The binder, a nanobody, covers a largely hydrophobic surface on a short-chain dehydrogenase/reductase (SDR) from Rhodococcus. A helix near the target's N-terminus and helices further along the chain form this surface, and loops border it.

Target: MSSLPDADVEALTVKAARVHRSLSQLRGRATSRDGDVTIEVSIDGRITKMVVLQGFSRTSPDAVAVVIARTHSEALADAEAAASEVRRELTQDYRVARIVDRIAAEGPSLHVDNNWTNDRKSIYDKW

Starting nanobody: QVQLVETGGGLVQPGGSLRLSCTASGFTSVFSSDYWVRQAPGKGLEWLSEIMVLLGTTSYADSVKGRFTISRDNAKNTLYLQMNSLQPDDTAVYFCAKGNWFASPSPRGLDYWGQGTQVTVSS

Co-folded model of the target and the binder:
Amino acid sequence: MSSLPDADVEALTVKAARVHRSLSQLRGRATSRDGDVTIEVSIDGRITKMVVLQGFSRTSPDAVAVVIARTHSEALADAEAAASEVRRELTQDYRVARIVDRIAAEGPSLHVDNNWTNDRKSIYDKW
Amino acid sequence: QVQLVETGGGLVQPGGSLRLSCTASGFTSVFSSDYWVRQAPGKGLEWLSEIMVLLGTTSYADSVKGRFTISRDNAKNTLYLQMNSLQPDDTAVYFCAKGNWFASPSPRGLDYWGQGTQVTVSS
């Protein structure tokens, strides 16, 4: 039997859809220390905008790669910080805890984890 | 780690039905979603359906809406795809996948994949 009234299930469904939409629309942004490169990303790490100023063209290729990688990593961190705030709307909802308790009573262990980021690592951690 | 195993593929005539199963071993986060994805011969991956573990809410690609039904049995940690009114262009390898929809609201963030099961629709 459901441990929640139908109205609570409906409200959570609306909230989950809004949270999902908010996460899909989030952008993180960072600018390099010299201001030559600005990168904007979606929370899945894709670059959605990059601006490179004229002065950057005089930088060696290796230095260019380092600046872009660092700026991209900072943009990802900015996106993740904003996403963390949005995610709390569900992780701190008592109705989520009630559903988890019901599911755990039925079968394999399920859990609500305050650290809801998966084990995904930065693409730059492997360099 | 999570391992996913698909079963239930096979040969079926046009207009027929088939039910695929995907059994997961390992822990399942309530913030994960389960997915069905297929790959027709010589083509790219096509997302078909998602079910969210927390609420059981579902979504479907337009190409299968009304014909395919995704469902989940939490006690068995098993995902299903009921496929009705199958046609030759449904011929593909069908994969189940699992991802954390908080970390990736799109299928591109799918962390775990099964090995696939072949579905062939032909007369």

Residues are numbered sequentially along each chain, not by an antibody scheme. At the start, CDR1 lies against target V96, V100 and the loop from S109 to V112. CDR2 reaches target L12, T13, V96 and I99, while CDR3 sits around target H20, L23, R87 and L90. Every structure here, and every verdict on whether binding rises, falls or holds, is computed rather than measured. Each step is compared with the baseline, the best design so far.

## Step 1: F31L+L54N+T57Y+F102Y

Binder F31 rests on target T91, V96 and V112, L54 lies on V96 and I99, and T57 grazes T13. Binder F102 contacts target R87, L90, T91 and W116, with a backbone hydrogen bond to R87. Predicted binding is reduced, and the start remains the baseline. The variant cannot be placed reliably, so poorer hydrophobic packing is only a guess.

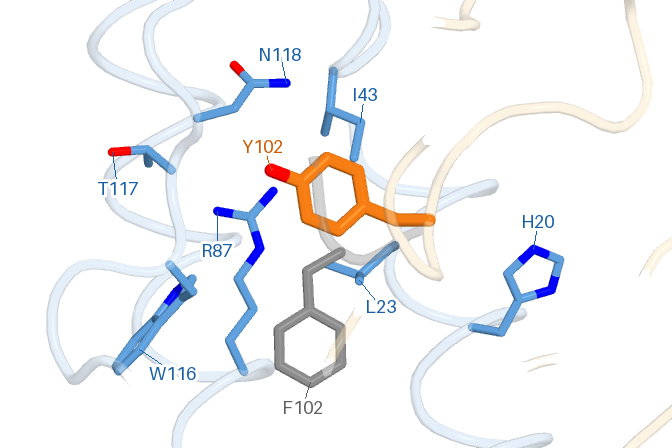
F102Y laid onto the earlier pose, with the old side chain gray, the new one orange and target residues, including H20, R87 and W116, blue. These views use one predicted model apiece and draw its polar contacts as dashes; the text goes by what most predictions agree on, which may be fewer bonds.

## Step 2: S104T

S104, in CDR3, only brushes target R120. With threonine, predicted binding is essentially unchanged, so serine stays. The new side chain just reaches target H20, and binder V30 picks up target H111. The extra methyl group seems to find little to bury.

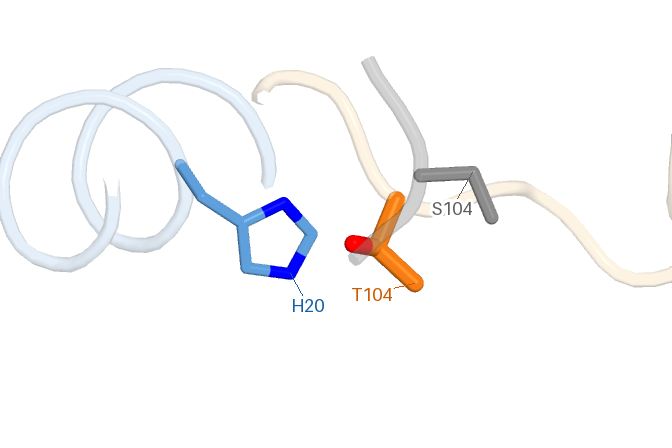
S104T beside target H20, with the old binder laid onto the new pose.

## Step 3: P105N

The ring of binder P105 sits against target L23, S24 and I43. By the model, the variant is about as likely to bind, and the baseline stands. Asparagine contacts target D44 instead, and binder F27 leaves target S109. The proline's packing appears replaceable.

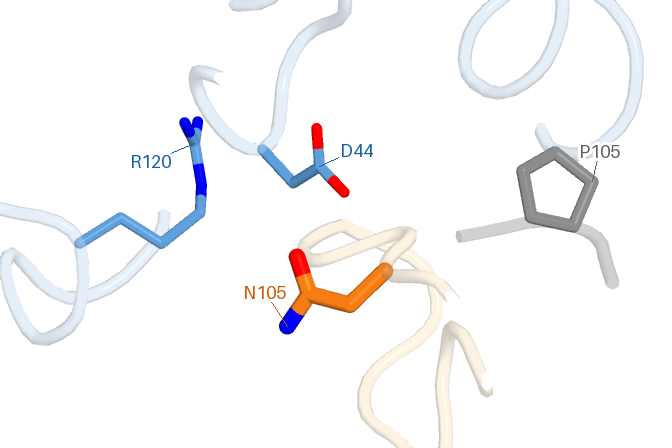
P105N near target D44 and R120, with the old binder laid onto the new pose.

## Step 4: W101F

W101, in CDR3, lies against target H20 and L90. This mutation is predicted to boost binding and enters the baseline. Phenylalanine keeps both partners and adds target A16. The pose shifts, costing binder F27 its packing on target S109 and binder F102 its backbone hydrogen bond to target R87. The smaller ring probably settles between the helices more easily than the indole.

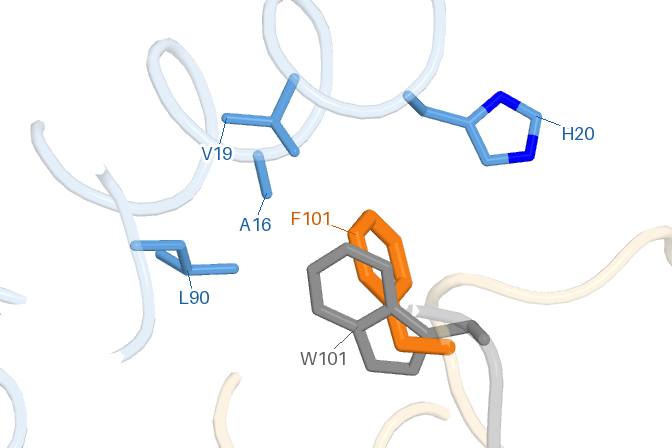
W101F among target A16, V19, H20 and L90.

## Step 5: R108G

R108, further along CDR3, has no consistent partner on the target. Removing its side chain leaves predicted binding about the same, and arginine is retained. Glycine makes no lasting contact either, as one would expect of a position outside the interface in this pose.

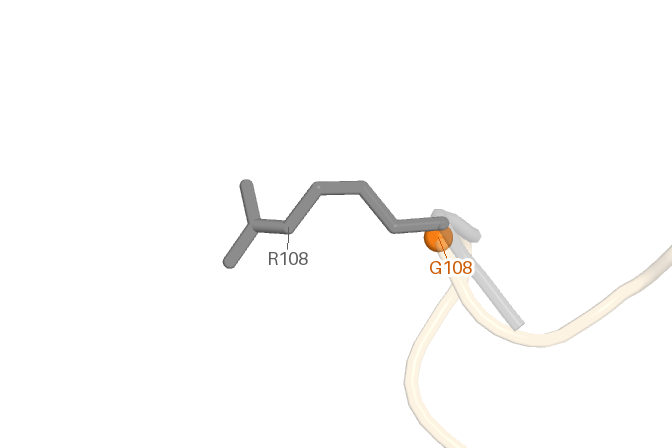
R108G, with no target residue close enough to be drawn.

## Step 6: G26S+F27N+N100K+F102L

In CDR1, G26 and F27 skim target H111. In CDR3, N100 has no stable contact, while F102 lies against target V19, L23, R87, L90 and T91. Predicted binding is improved, and all four mutations carry forward.

The pose shifts again. Binder S26 stays free, N27 meets target S109 and H111, and K100 lies along target R87 and W116. Binder L102 covers target A16, V19 and H20, while F101 gives up A16, and the backbones of both hydrogen-bond to target R87. Binder T28 and V30 now pair, backbone to backbone, with target S109 and H111 respectively. That pairing could explain the gain, although no single mutation can take the credit.

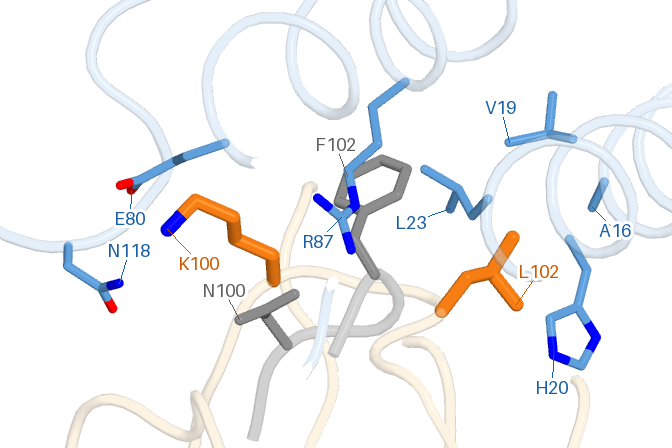
F102L and N100K with target residues including A16, V19, H20 and R87.

## Step 7: L102F

Binder L102 sits on target A16, V19 and H20, its backbone bonded to R87. Restoring phenylalanine makes the design more likely to bind, by the model, and this becomes the baseline. The ring spans target A16, H20 and L23. Elsewhere, binder V30 gains target A104 and framework A75 forms a backbone hydrogen bond with target E106, while binder S106 and R108 release target D44. A broad ring probably covers this helix face better, which suggests that step 6 succeeds despite its leucine.

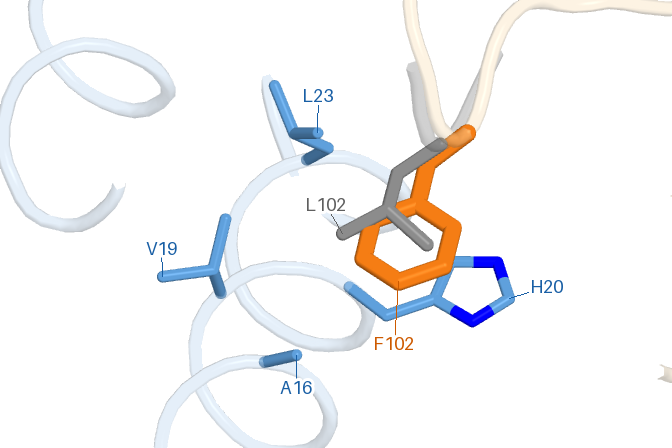
L102F against target A16, V19, H20 and L23.

## Step 8: N27F+V30P+K100N+F102L

Binder N27 now only grazes target S109 and H111, whereas V30 contacts target V100, I103, A104 and H111 and pairs with the H111 backbone. Binder K100 leans on target R87, near the like charge of R120, and F102 covers A16, H20 and L23. Predicted binding drops sharply, and the set is discarded. No trustworthy pose emerges. Proline lacks an amide hydrogen and may disrupt the backbone pairing, and F102L undoes step 7.

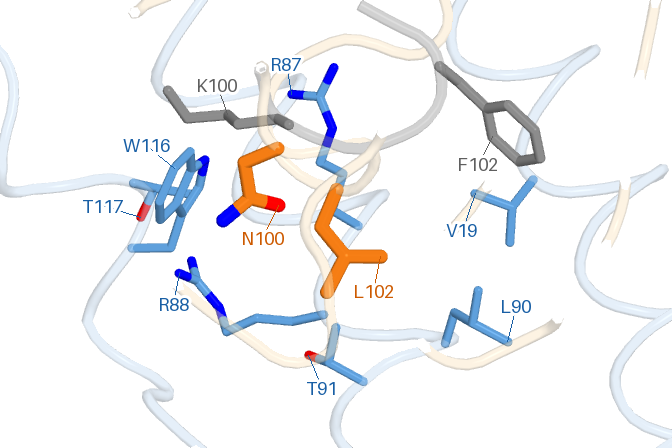
F102L and K100N laid onto the earlier pose, near target V19, R87, L90 and W116.

## Step 9: T28S+S29G+L54M+R108T

Binder T28 hydrogen-bonds to the backbone of target S109 and H111 and rests on L110, while S29 brushes H111 and D113. Binder L54 lies on target V96 and I99, and R108 skims D44, L76 and W127. Together these mutations are predicted to diminish binding greatly, so none is kept.

Binder S28 and G29 make only glancing contacts, and V30, F31 and N74 lose interactions with target A104, V100 and E106 respectively. Binder M54 keeps leucine's partners, and T108 reaches target R120, S122 and I123. A loosened CDR1 is the likeliest cause.

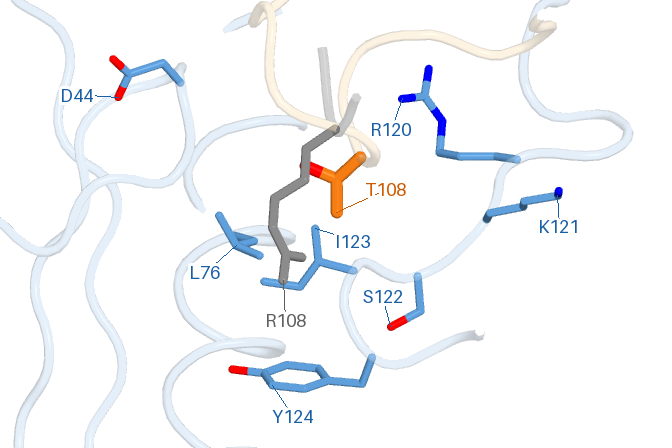
R108T with target residues including D44, R120, S122 and I123.

## Step 10: L54I

L54, in CDR2, covers the hydrophobic target pair V96 and I99. Its isomer makes no clear difference to predicted binding, and leucine stays. Isoleucine contacts target I99 and V100, and binder T28 loses a hydrogen bond to target H111. This patch seems to accept either aliphatic shape.

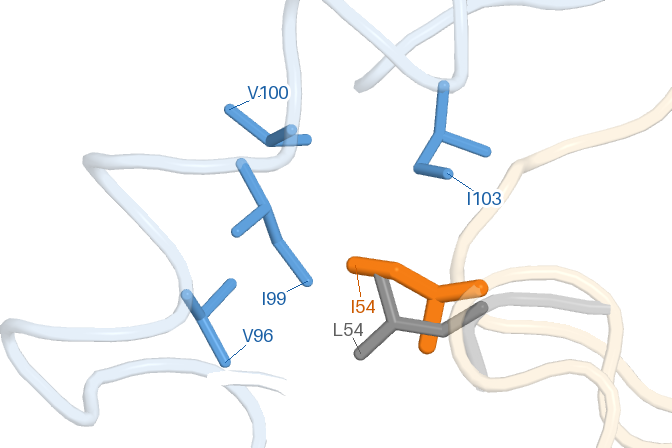
L54I beside target V96, I99, V100 and I103.

## Step 11: G109W

G109, in CDR3, makes no persistent contact with the target. The model finds the tryptophan variant about equally likely to bind, so the baseline holds. The new residue hydrogen-bonds to the backbone of target I43 and rests on E80. These added contacts bring no evident advantage, perhaps because they lie at the rim.

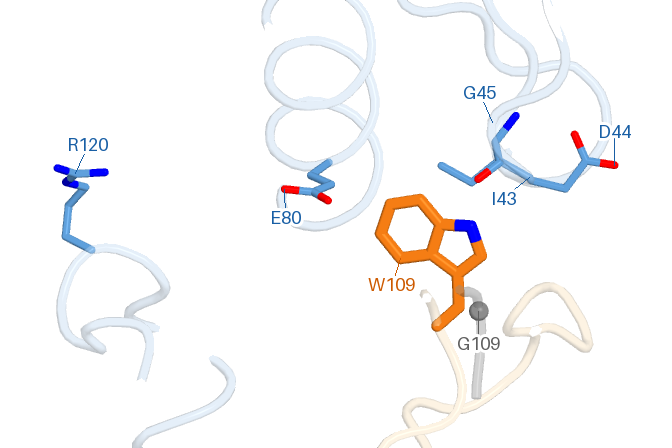
G109W near target I43, D44, G45, E80 and R120.

## Step 12: K100D+F101I+F102D+D111I

All four positions are in CDR3. K100 contacts target R87, F101 lies on target R87, L90 and T91, and F102 covers target A16, H20 and L23. D111 forms a salt bridge with target R120 and a backbone hydrogen bond to K126. By the model, this variant is far less likely to bind, and it is dropped.

Binder D100 and I111 hardly reach the target, I101 retains only target L90, and D102 hydrogen-bonds to target H20 while still touching L23. The framework's hold on target E106 also loosens. Plausible costs are the lost salt bridge and a carboxylate on a mostly nonpolar helix face.

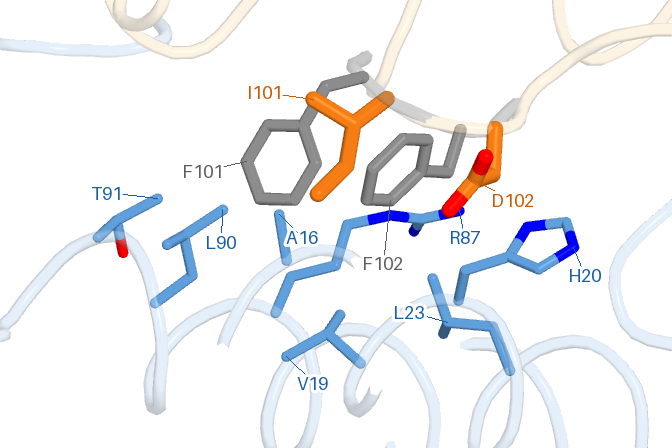
F102D and F101I with target residues including H20, L23, R87 and L90.

## Step 13: A103I

Binder A103, next to the CDR3 phenylalanines, makes only light contact with target R87. Isoleucine reduces predicted binding severely, so alanine remains. The larger side chain merely grazes target I43 and R87, while binder V30, F31 and N74 lose their packing on target A104, V100 and E106 respectively. Such distant losses suggest that a bulky, beta-branched residue here alters how the whole nanobody sits.

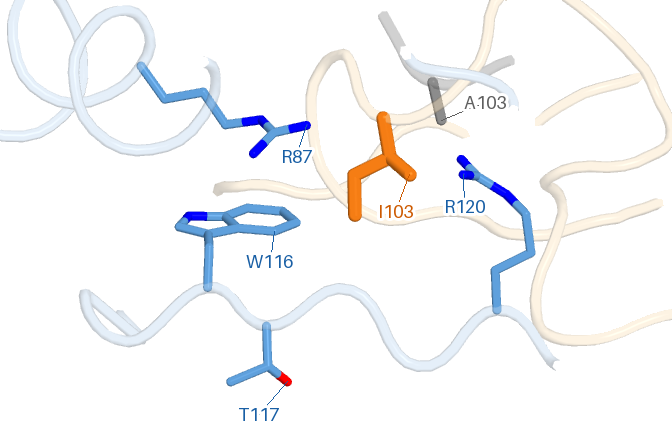
A103I near target R87, W116, T117 and R120.

## Step 14: F101I

Binder F101 rests on target R87, L90 and T91, with its backbone bonded to R87. Predicted binding holds roughly level, and the baseline keeps phenylalanine. Isoleucine preserves the hydrogen bond and the L90 contact, which may be all this position needs. It follows that F101I alone is unlikely to explain step 12.

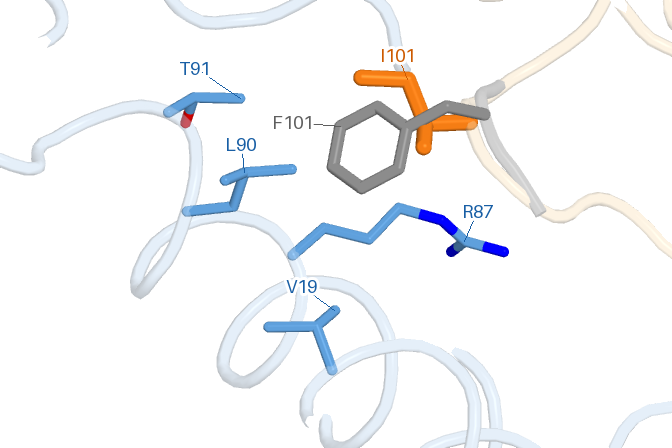
F101I among target V19, R87, L90 and T91.

## Step 15: S29F+T57Y+S104G+G109Y

Binder S29 brushes target H111 and D113, and T57 sits on target T13. Binder S104 touches target D44 and hydrogen-bonds to its backbone, while G109 is free. Overall, predicted binding is about unchanged, and the set is not adopted.

In a shifted pose, F29 meets target H111 and W116, Y57 covers target T13, A16 and A17, and Y109 reaches target D44, G45, L76 and R120. Binder S106 bonds to D44 as G104 lets go. However, binder T28 loses a hydrogen bond to target H111, and V30 leaves target I103 and A104. Gains at the edges may offset the losses in CDR1.

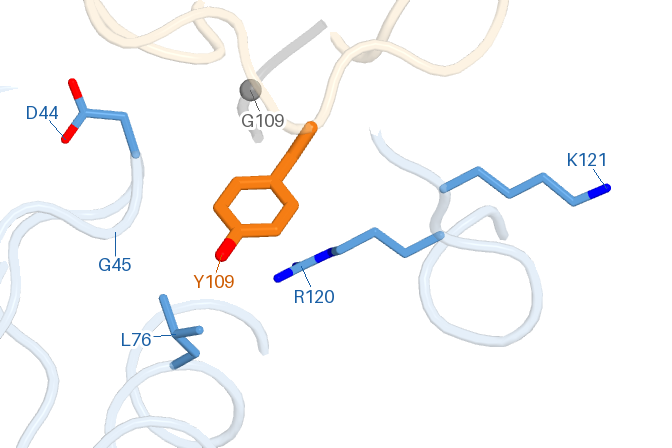
G109Y beside target D44, G45, L76, R120 and K121.

## Step 16: M52L+T57N+F101W+R108W

In CDR2, M52 grazes target A16 and L90, and T57 rests on T13. In CDR3, F101 contacts target R87, L90 and T91, and R108 skims D44, L76 and W127. The result is a large fall in predicted binding, so the baseline stays.

Binder L52 has no regular partner, N57 hydrogen-bonds to target T13, and W108 reaches target R120, S122 and I123. Binder W101 keeps L90, T91 and the backbone bond to R87. Binder V30 trades target I103 and A104 for L110, and N74 loses its bond to target E106. A penalty for tryptophan at 101 would agree with step 4, but it is not isolated here.

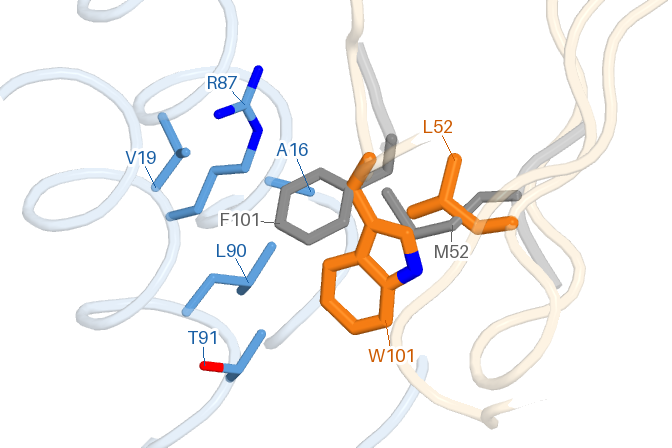
F101W and M52L with target A16, V19, R87, L90 and T91.

## Step 17: F102T

Binder F102 lies across target A16, H20 and L23. Threonine is predicted to diminish binding steeply and is not kept. It makes a backbone hydrogen bond to H20, and binder A103 moves against that histidine, but the ring's packing is gone. Binder V30 also loses target A104, and N74 and A75 lose contacts with target E106. A small polar residue apparently cannot anchor CDR3 on this helix.

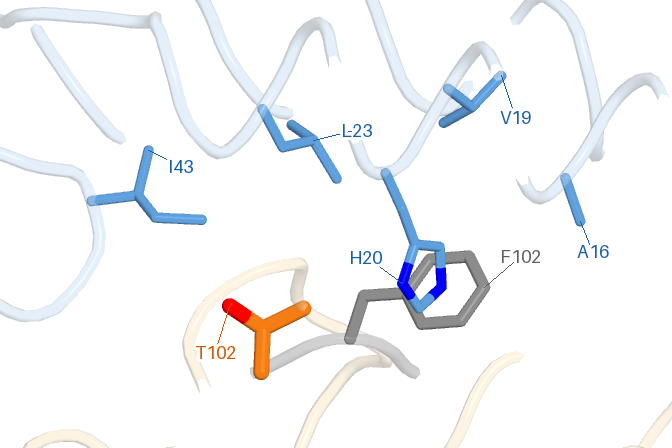
F102T near target A16, V19, H20, L23 and I43.

## The design and its target

The best design is the baseline from step 7, which carries G26S+F27N+N100K+W101F relative to the start. By the model, it is far more likely to bind than the starting nanobody, and its interface is predicted with confidence.

Final nanobody: QVQLVETGGGLVQPGGSLRLSCTASSNTSVFSSDYWVRQAPGKGLEWLSEIMVLLGTTSYADSVKGRFTISRDNAKNTLYLQMNSLQPDDTAVYFCAKGKFFASPSPRGLDYWGQGTQVTVSS

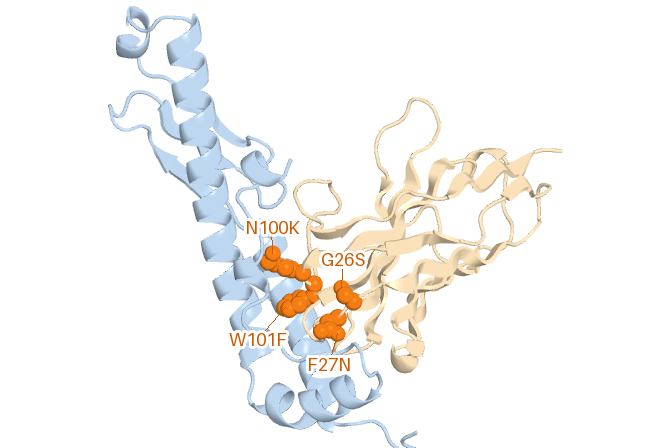
The whole final complex, with the target pale blue, the binder pale orange and the side chains that differ from the start as orange spheres.

The predictions favor a hydrophobic CDR3 core of the right size. The clearest preference is for phenylalanine at binder 102, against target A16, H20 and L23, where leucine does worse and threonine much worse. Binder 101 suits phenylalanine or isoleucine on target L90, with its backbone bonded to R87, and binder 103 does far better as alanine than as isoleucine.

Around that core, the favored pose pairs the backbone of binder T28 and V30 with target S109 and H111. Binder V30, F31 and an aliphatic residue at 54 cover the target helix from V96 to A104. Framework N74 and A75 hold target E106, and binder D111 forms a salt bridge with target R120, though neither interaction is tested alone. Likewise, binder S26, N27 and K100 are supported only as a group.

The predictions argue against tryptophan at binder 101, a small or polar residue at 102, bulk at 103 and mutations that unseat CDR1. Extra aromatic residues at the rim add contacts without improving predicted binding.